The target is a polymerase beta nucleotidyltransferase domain-containing protein.

Target sequence: MDNFGLSIRATETIQNILKKYPEVEQAIIYGSRAKGNYREGSDIDLTLKGNHLTRSILSKIWLDLDDSNSPYLFDLSIYHELSNQDLVEHINRVGKLFYQRIT

Starting nanobody, numbered sequentially along the chain: EVQLVESGGGVVQPGRSLRLSCAASGFTIRDYSMHWVRQAPGKGLEWIGNIFFRGLRRYNPSLKSLVTISRDDSTNTLYLQMNSLRAEDTAIYYCARSVRIFAPYNLGYFDSWGKGTLVTVSS

Folding the sequences together gives this model.
């Protein structure tokens, strides 16, 4: 099963970190890993959706990911803060659900 | 309102050093990825480097030995230190903000840019 080039352990680590933050309603993976044309060592591009997300929460999530045992670099954003139309269109076209909060 | 204002440009002799400043207002620079980009006459944009959260820095490998990026969180100001300047360093220098935490390679996705400051390296 293709997990965007991520091991099961890496996927679980990332999702468990996101789960700690109820403000994160969804995480969308995009870029080369979503398209399937990634290279070894490609960054993990995630954009987070949630009406209560803040820059402070984004920073805490990034720190948790950086402190984890992941060999990857994470490029994190809050979807509603993205203003570049080409990036938003890319995410909407190729982005795939990586995590969804269970309510 | 988000604003970025570069300063410190001007005419400088080859071999000298120059420090550029970028005053930011309307947001806290330590919460974003802050970048320096330049455009030489008749050329495309060239990414210089960034500084982001906790002071992590990345540089264009071709410029790494010549530049240092820093910021002062207390004055909300971004800096670019350039050393051993040469004529090919003549360019308009821009600071830019990205809302993505770690985005060192993506020139087309910056959400805010300054108007730039001209650096001319000539005898």
């Amino acid at each position: 099963m293709d997990n965007f080039g991520l091991s099961i352990r890496a996927t679980e680590t990332i999702q468990n970190i996101l789960k700690k933050y109820p403000e994160v309603e969804q995480a969308i993976i995009y870029g080369s890993r979503a398209k399937g044309n990634y290279r070894e060592g490609s960054d993990i591009d995630l954009t987070l959706k949630g009406n209560h997300l803040t820059r402070s929460i984004l920073s805490k999530i990034w720190l948790d990911l950086d402190d984890s045992n992941s060999p990857y670099l994470f490029d994190l954003s809050i979807y509603h803060e993205l203003s570049n139309q080409d990036l938003v269109e890319h995410i909407n076209r190729v982005g795939k659900l990586f995590y969804q909060r269970i309510t | 309102e988000v604003q970025l204002v570069e300063s410190g440009g001007g005419v400088v002799q080859p071999g000298r050093s120059l420090r550029l400043s970028c005053a930011a207002s309307g947001f806290t620079i330590r919460d974003y990825s802050m970048h320096w980009v330049r455009q030489a006459p008749g050329k495309g944009l060239e990414w210089i480097g960034n500084i982001f959260f906790r002071g992590l820095r990345r540089y264009n490998p071709s410029l790494k030995s010549l530049v240092t990026i820093s910021r002062d969180d207390s004055t909300n100001t971004l800096y670019l230190q350039m050393n051993s300047l040469r004529a090919e360093d003549t360019a308009i220098y821009y600071c830019a903000r990205s809302v993505r935490i770690f985005a060192p390679y993506n020139l087309g996705y910056f959400d805010s840019w300054g108007k730039g400051t001209l650096v001319t390296v000539s005898s």

All structures and binding outcomes here are computed predictions, not assay results.

## Variant 1: F53L

In the prediction, F53L renders the binder stickier toward the target. In CDR2, phenylalanine lies against the target's helical residues S59 and L63. Leucine keeps both and also reaches W62, so perhaps a branched hydrophobic side chain fits this helix better than a flat ring. This variant becomes the parent, the design we edit next.

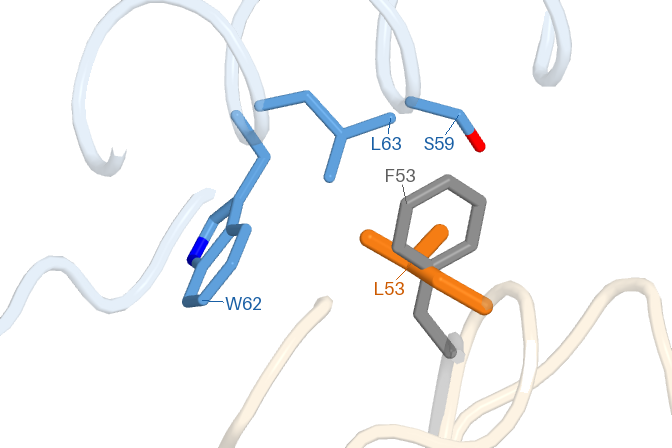
F53L, with the old side chain in gray, the new one in orange, and target residues S59, W62 and L63 in blue. Dashes in these pictures mark polar contacts in a single prediction; the discussion ignores those that don't recur across predictions.

## Variant 2: A103L

Per the model, A103L probably lowers affinity. Alanine at this CDR3 position only grazes the target's D75, and so does the larger leucine. The contacts don't explain the loss, and we keep the parent.

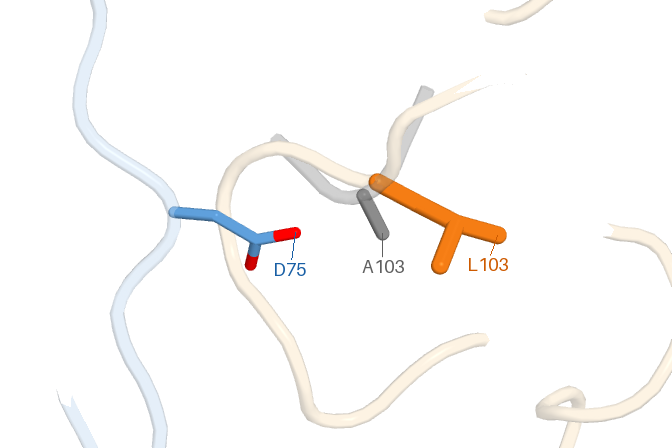
A103L beside target residue D75.

## Variant 3: R54F/V99H

Introduced together, R54F/V99H severely compromise predicted affinity. In the parent, R54 in CDR2 brushes the target's L63, while V99 in CDR3 makes a backbone hydrogen bond to target R55 and rests against L82. The variant cannot be placed reliably on the target, and we cannot divide the blame between its edits. Both are dropped.

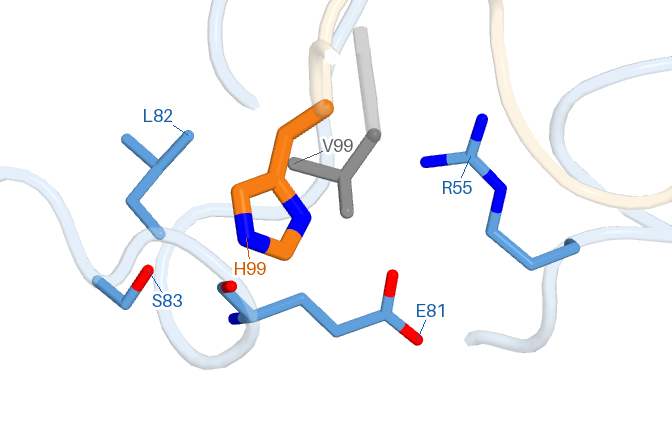
V99H with target residues R55, E81, L82 and S83.

## Variant 4: R54E

For R54E, the model expects binding to fall sharply. Arginine has only that glancing contact with the target's L63, yet with glutamate there is no trustworthy bound structure. Both variants that remove this arginine fare badly, which suggests that its positive charge matters more than its contacts show. R54 stays.

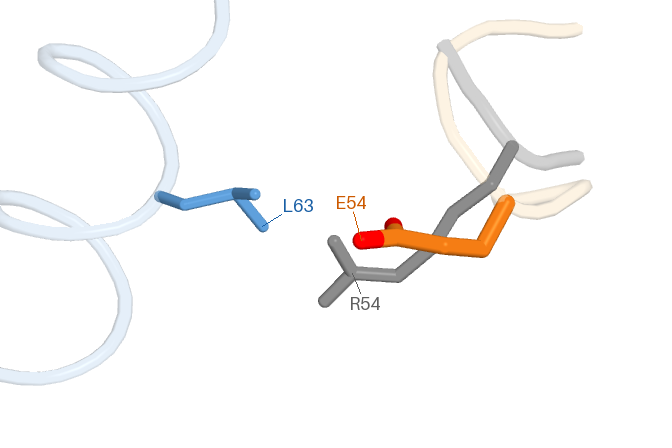
R54E near target residue L63.

## Variant 5: V99L/Y109K

For V99L/Y109K, the computed result is much weaker binding. These CDR3 edits enlarge the valine next to the target's L82 and remove a ring that lies across its N84, D86 and L87. The new complex is too uncertain to interpret, and either edit could be responsible. Neither is kept.

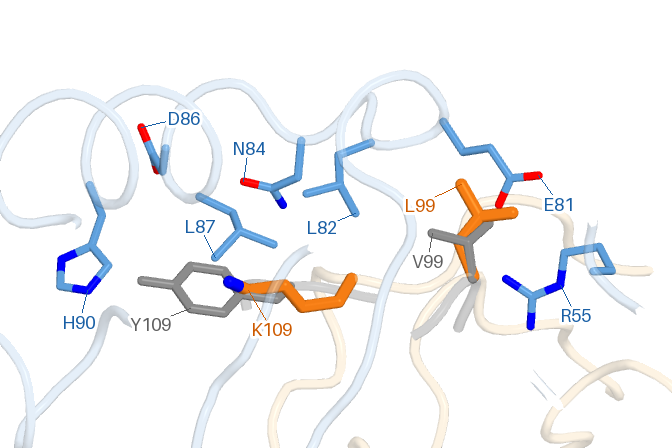
V99L/Y109K with target residues including R55, L82, N84, D86 and L87.

## Variant 6: Y109K

As modelled, Y109K alone makes the binder less sticky. Where tyrosine covers the target's N84, D86 and L87, lysine just skims N84. The binder's R100 gains a hydrogen bond to target Y30, apparently too little to replace that packing. The loss is milder than with V99L included, so the leucine likely does harm of its own. The parent stands.

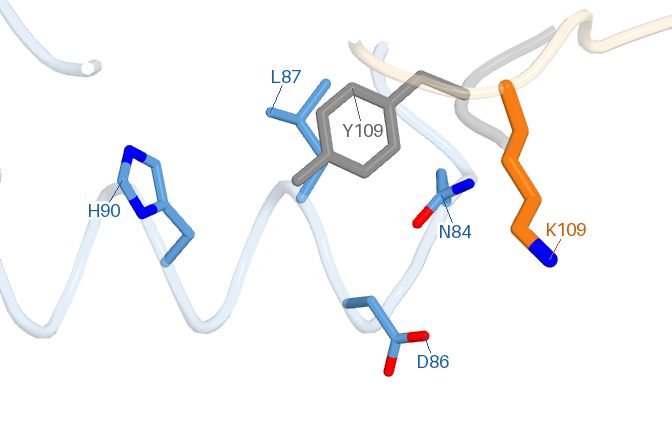
Y109K with target residues N84, D86, L87 and H90.

## Variant 7: P104H

According to the model, P104H probably does not alter affinity much. This CDR3 proline hardly meets the target's D43 and D75. Histidine hydrogen-bonds to D43 and D45 and sits against all three aspartates. Polar groups must shed water to pair up, and that cost may cancel the gain. We keep proline.

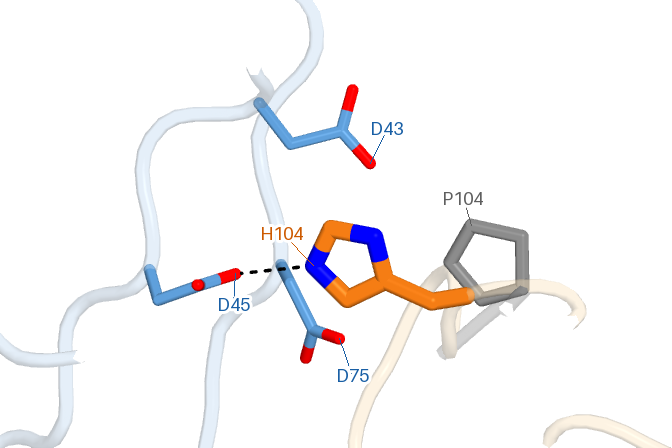
P104H with target residues D43, D45 and D75.

## Variant 8: F52L

Placed in CDR2, F52L leaves predicted affinity roughly conserved. Either side chain leans on the target's W62, so an aromatic ring seems optional here. Elsewhere, the binder's R54 gains salt bridges to target D66 and D67, and its F102 meets target D43, with no net benefit. The edit is not carried forward.

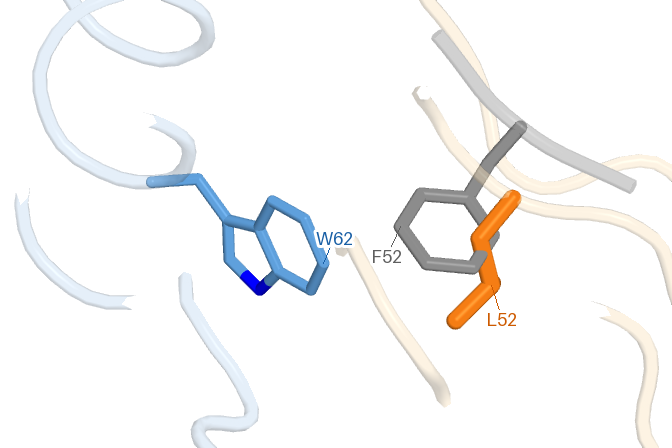
F52L beside target residue W62.

## Variant 9: D31L/I101F

With D31L/I101F, the model expects binding to rise. In CDR1, leucine retains the backbone hydrogen bond to the target's R55 and adds packing against it. In CDR3, phenylalanine takes over isoleucine's place on target L58, S59 and W62, preserving the main-chain hydrogen bond with L76. A larger ring may fill this mostly hydrophobic patch more fully.

Other contacts shift too. The binder's R54 gains salt bridges to target D66 and D67, its R100 bonds to target Y30 but leaves S77, and its V99 leaves target L82. We cannot credit either edit alone, and both enter the new parent.

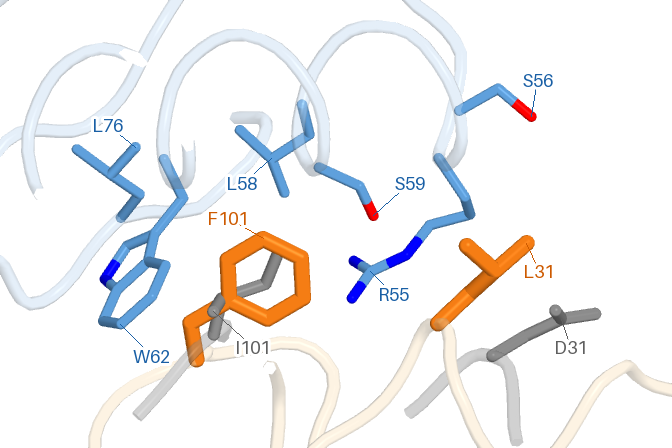
D31L/I101F with target residues R55, S56, L58, S59, W62 and L76.

## Variant 10: V99L/P104R

The calculation for V99L/P104R gives weaker binding. Leucine keeps valine's contacts with the target's R55 and E81 and adds L82. Arginine replaces proline's faint touch on target D75 with salt bridges to D43 and D45. These look like gains, so the contacts leave the loss unexplained. We stay with the parent.

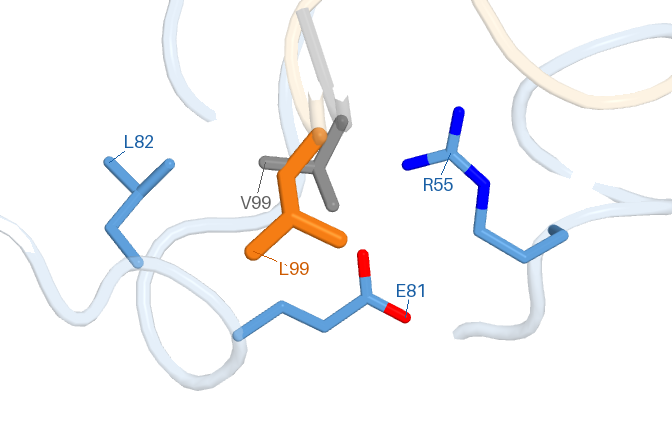
V99L with target residues R55, E81 and L82.

## Variant 11: F102S

In the prediction, F102S leaves the binder about as sticky as before. The CDR3 phenylalanine rests on the target's D43 and L73, whereas serine hydrogen-bonds to the backbone of target F74. Trading packing for a polar bond seems to come out even, and the parent is unchanged.

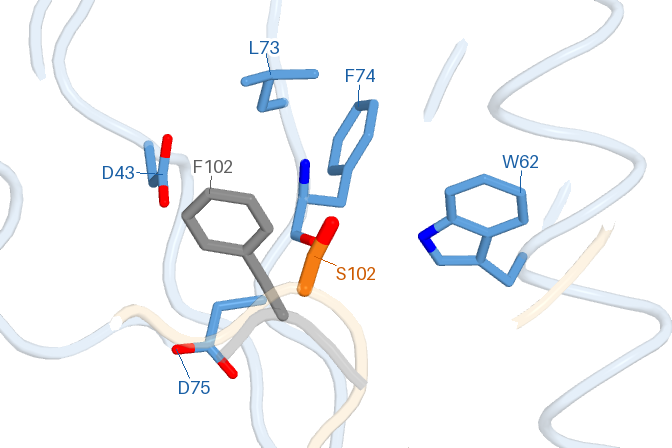
F102S with target residues D43, W62, L73, F74 and D75.

## Variant 12: V99L/G108S

Per the model, V99L/G108S probably reduces affinity. Leucine again adds the target's L82 to its neighbours, and serine, in CDR3, preserves glycine's backbone hydrogen bond to target N84. Every variant with a larger residue at 99 has lost ground, hinting at limited room there, though G108S may contribute. Both edits are discarded.

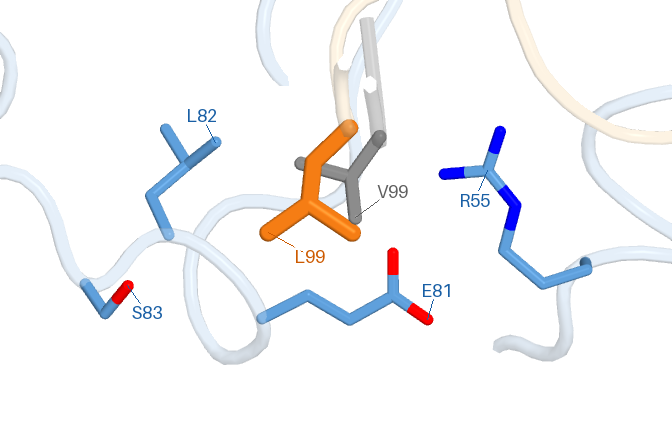
V99L with target residues R55, E81, L82 and S83.

## Variant 13: P104R

Introduced alone, P104R gives a predicted affinity that is essentially conserved. Proline scarcely reaches the target's D75, while arginine forms a salt bridge with D43, perhaps offset by the cost of ordering a long side chain. We keep the parent, but the comparison points to V99L as the liability in V99L/P104R.

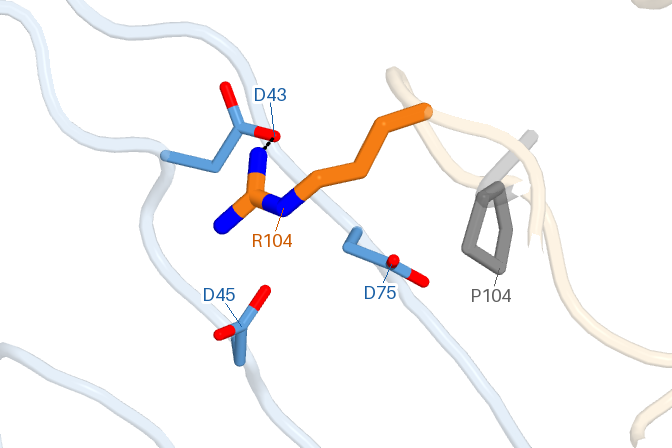
P104R with target residues D43, D45 and D75.

## Variant 14: R100H/P104R

For R100H/P104R, binding is expected to rise. In the parent's CDR3, R100 forms a salt bridge with the target's D75, hydrogen-bonds to Y30 and touches L87. The shorter histidine instead hydrogen-bonds to D75 and nestles against S77 and L82. Meanwhile, R104 pairs with target D43 and D45, which proline did not engage.

Since P104R alone changes little, histidine makes the difference, at least with R104 present. Perhaps a compact ring fits better at 100 while the positive charge moves to 104, still facing acidic residues. This is our new parent.

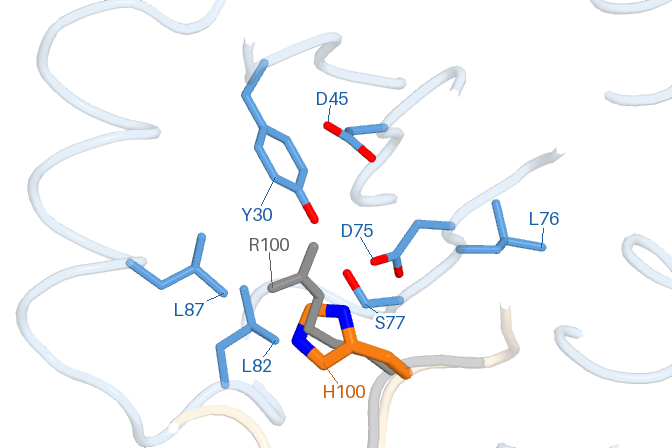
R100H with target residues including Y30, D75, S77, L82 and L87.

## Variant 15: F102S

Computed on this parent, F102S gives tighter binding. Phenylalanine here lies along the target's strand at L73, F74 and D75, and serine keeps only the D75 contact. The binder's Y109 now meets D75 and hydrogen-bonds to it, while H100 loses its packing there and R54 loses its salt bridge to target D66.

The same edit was neutral earlier, so context matters. With R100H/P104R in place, removing the ring may let the loop settle differently around the target's D75. We carry serine forward.

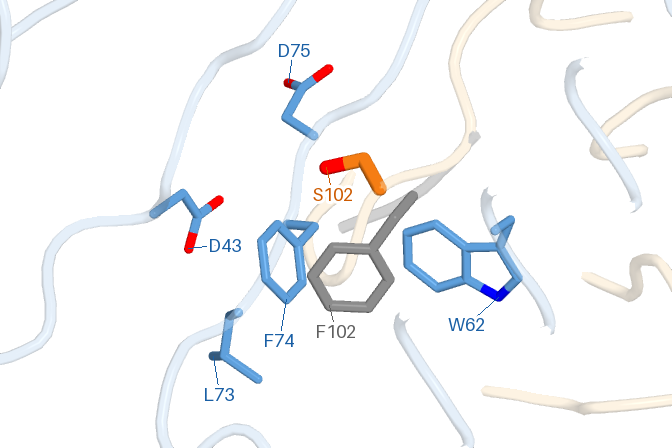
F102S with target residues D43, W62, L73, F74 and D75.

## Variant 16: Y109K

As modelled on this parent, Y109K makes the binder stickier. Tyrosine hydrogen-bonds to the target's D75 and lies against it and L87; lysine exchanges these contacts for a salt bridge to D75. The binder's S102 gains a hydrogen bond to that same aspartate, H100 closes against it again, and V99 contacts target E81.

Why did this edit hurt before? At that stage, the binder's R100 was paired with D75, and lysine found no charged partner. Replacing that arginine plausibly frees the aspartate for K109. The edit is kept.

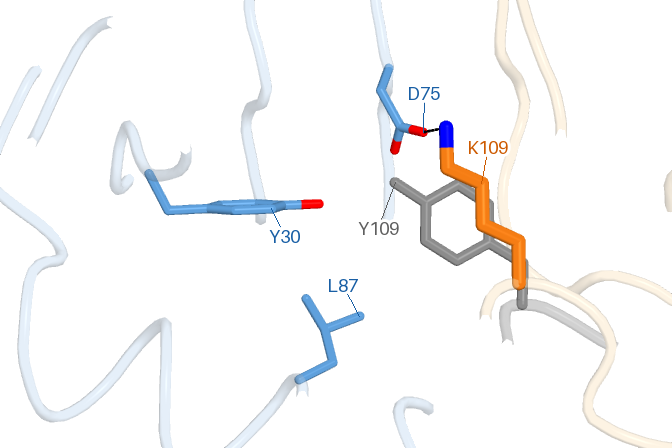
Y109K with target residues Y30, D75 and L87.

## The resulting design

That last variant is the best overall. It carries D31L/F53L/R100H/I101F/F102S/P104R/Y109K and is predicted to bind far better than the starting nanobody.

Final sequence: EVQLVESGGGVVQPGRSLRLSCAASGFTIRLYSMHWVRQAPGKGLEWIGNIFLRGLRRYNPSLKSLVTISRDDSTNTLYLQMNSLRAEDTAIYYCARSVHFSARYNLGKFDSWGKGTLVTVSS

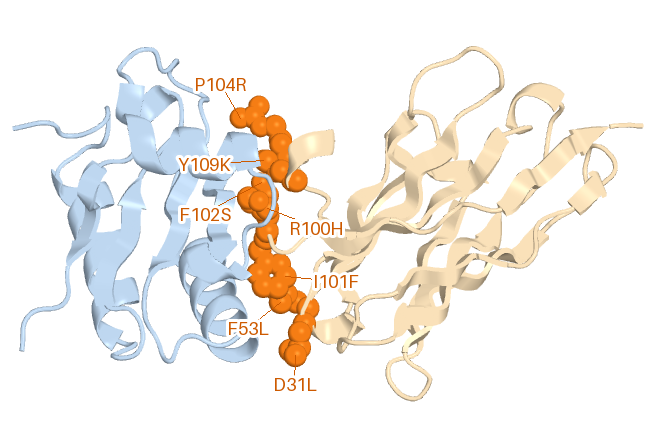
The whole final complex, with the target in pale blue, the binder in pale orange and side chains that differ from the start as orange spheres.

So what does this target want? Against its helical L58, S59, W62 and L63, the predictions favor hydrophobic binder residues: leucine at 53, phenylalanine or leucine at 52, and phenylalanine at 101. That last choice was tested only together with leucine at 31, which joins the binder's Y32 against target R55. Backbone hydrogen bonds hold the loops in place, from binder positions 31 and 99 to target R55, 101 to L76, 103 to F74, and 108 to N84.

Around the target's acidic D75 and D43, the predictions favor a cooperating set of polar and positive side chains. The binder's H100, S102 and K109 converge on D75, while R104 pairs with D43 and bonds to the backbone of target G41. Treat these as a group, since the edits at 102, 104 and 109 bring no predicted gain singly on earlier parents.

Finally, the predictions argue against putting a negative charge at binder position 54, enlarging V99 or A103, and giving up the ring at 109 before a lysine there has an acidic partner available.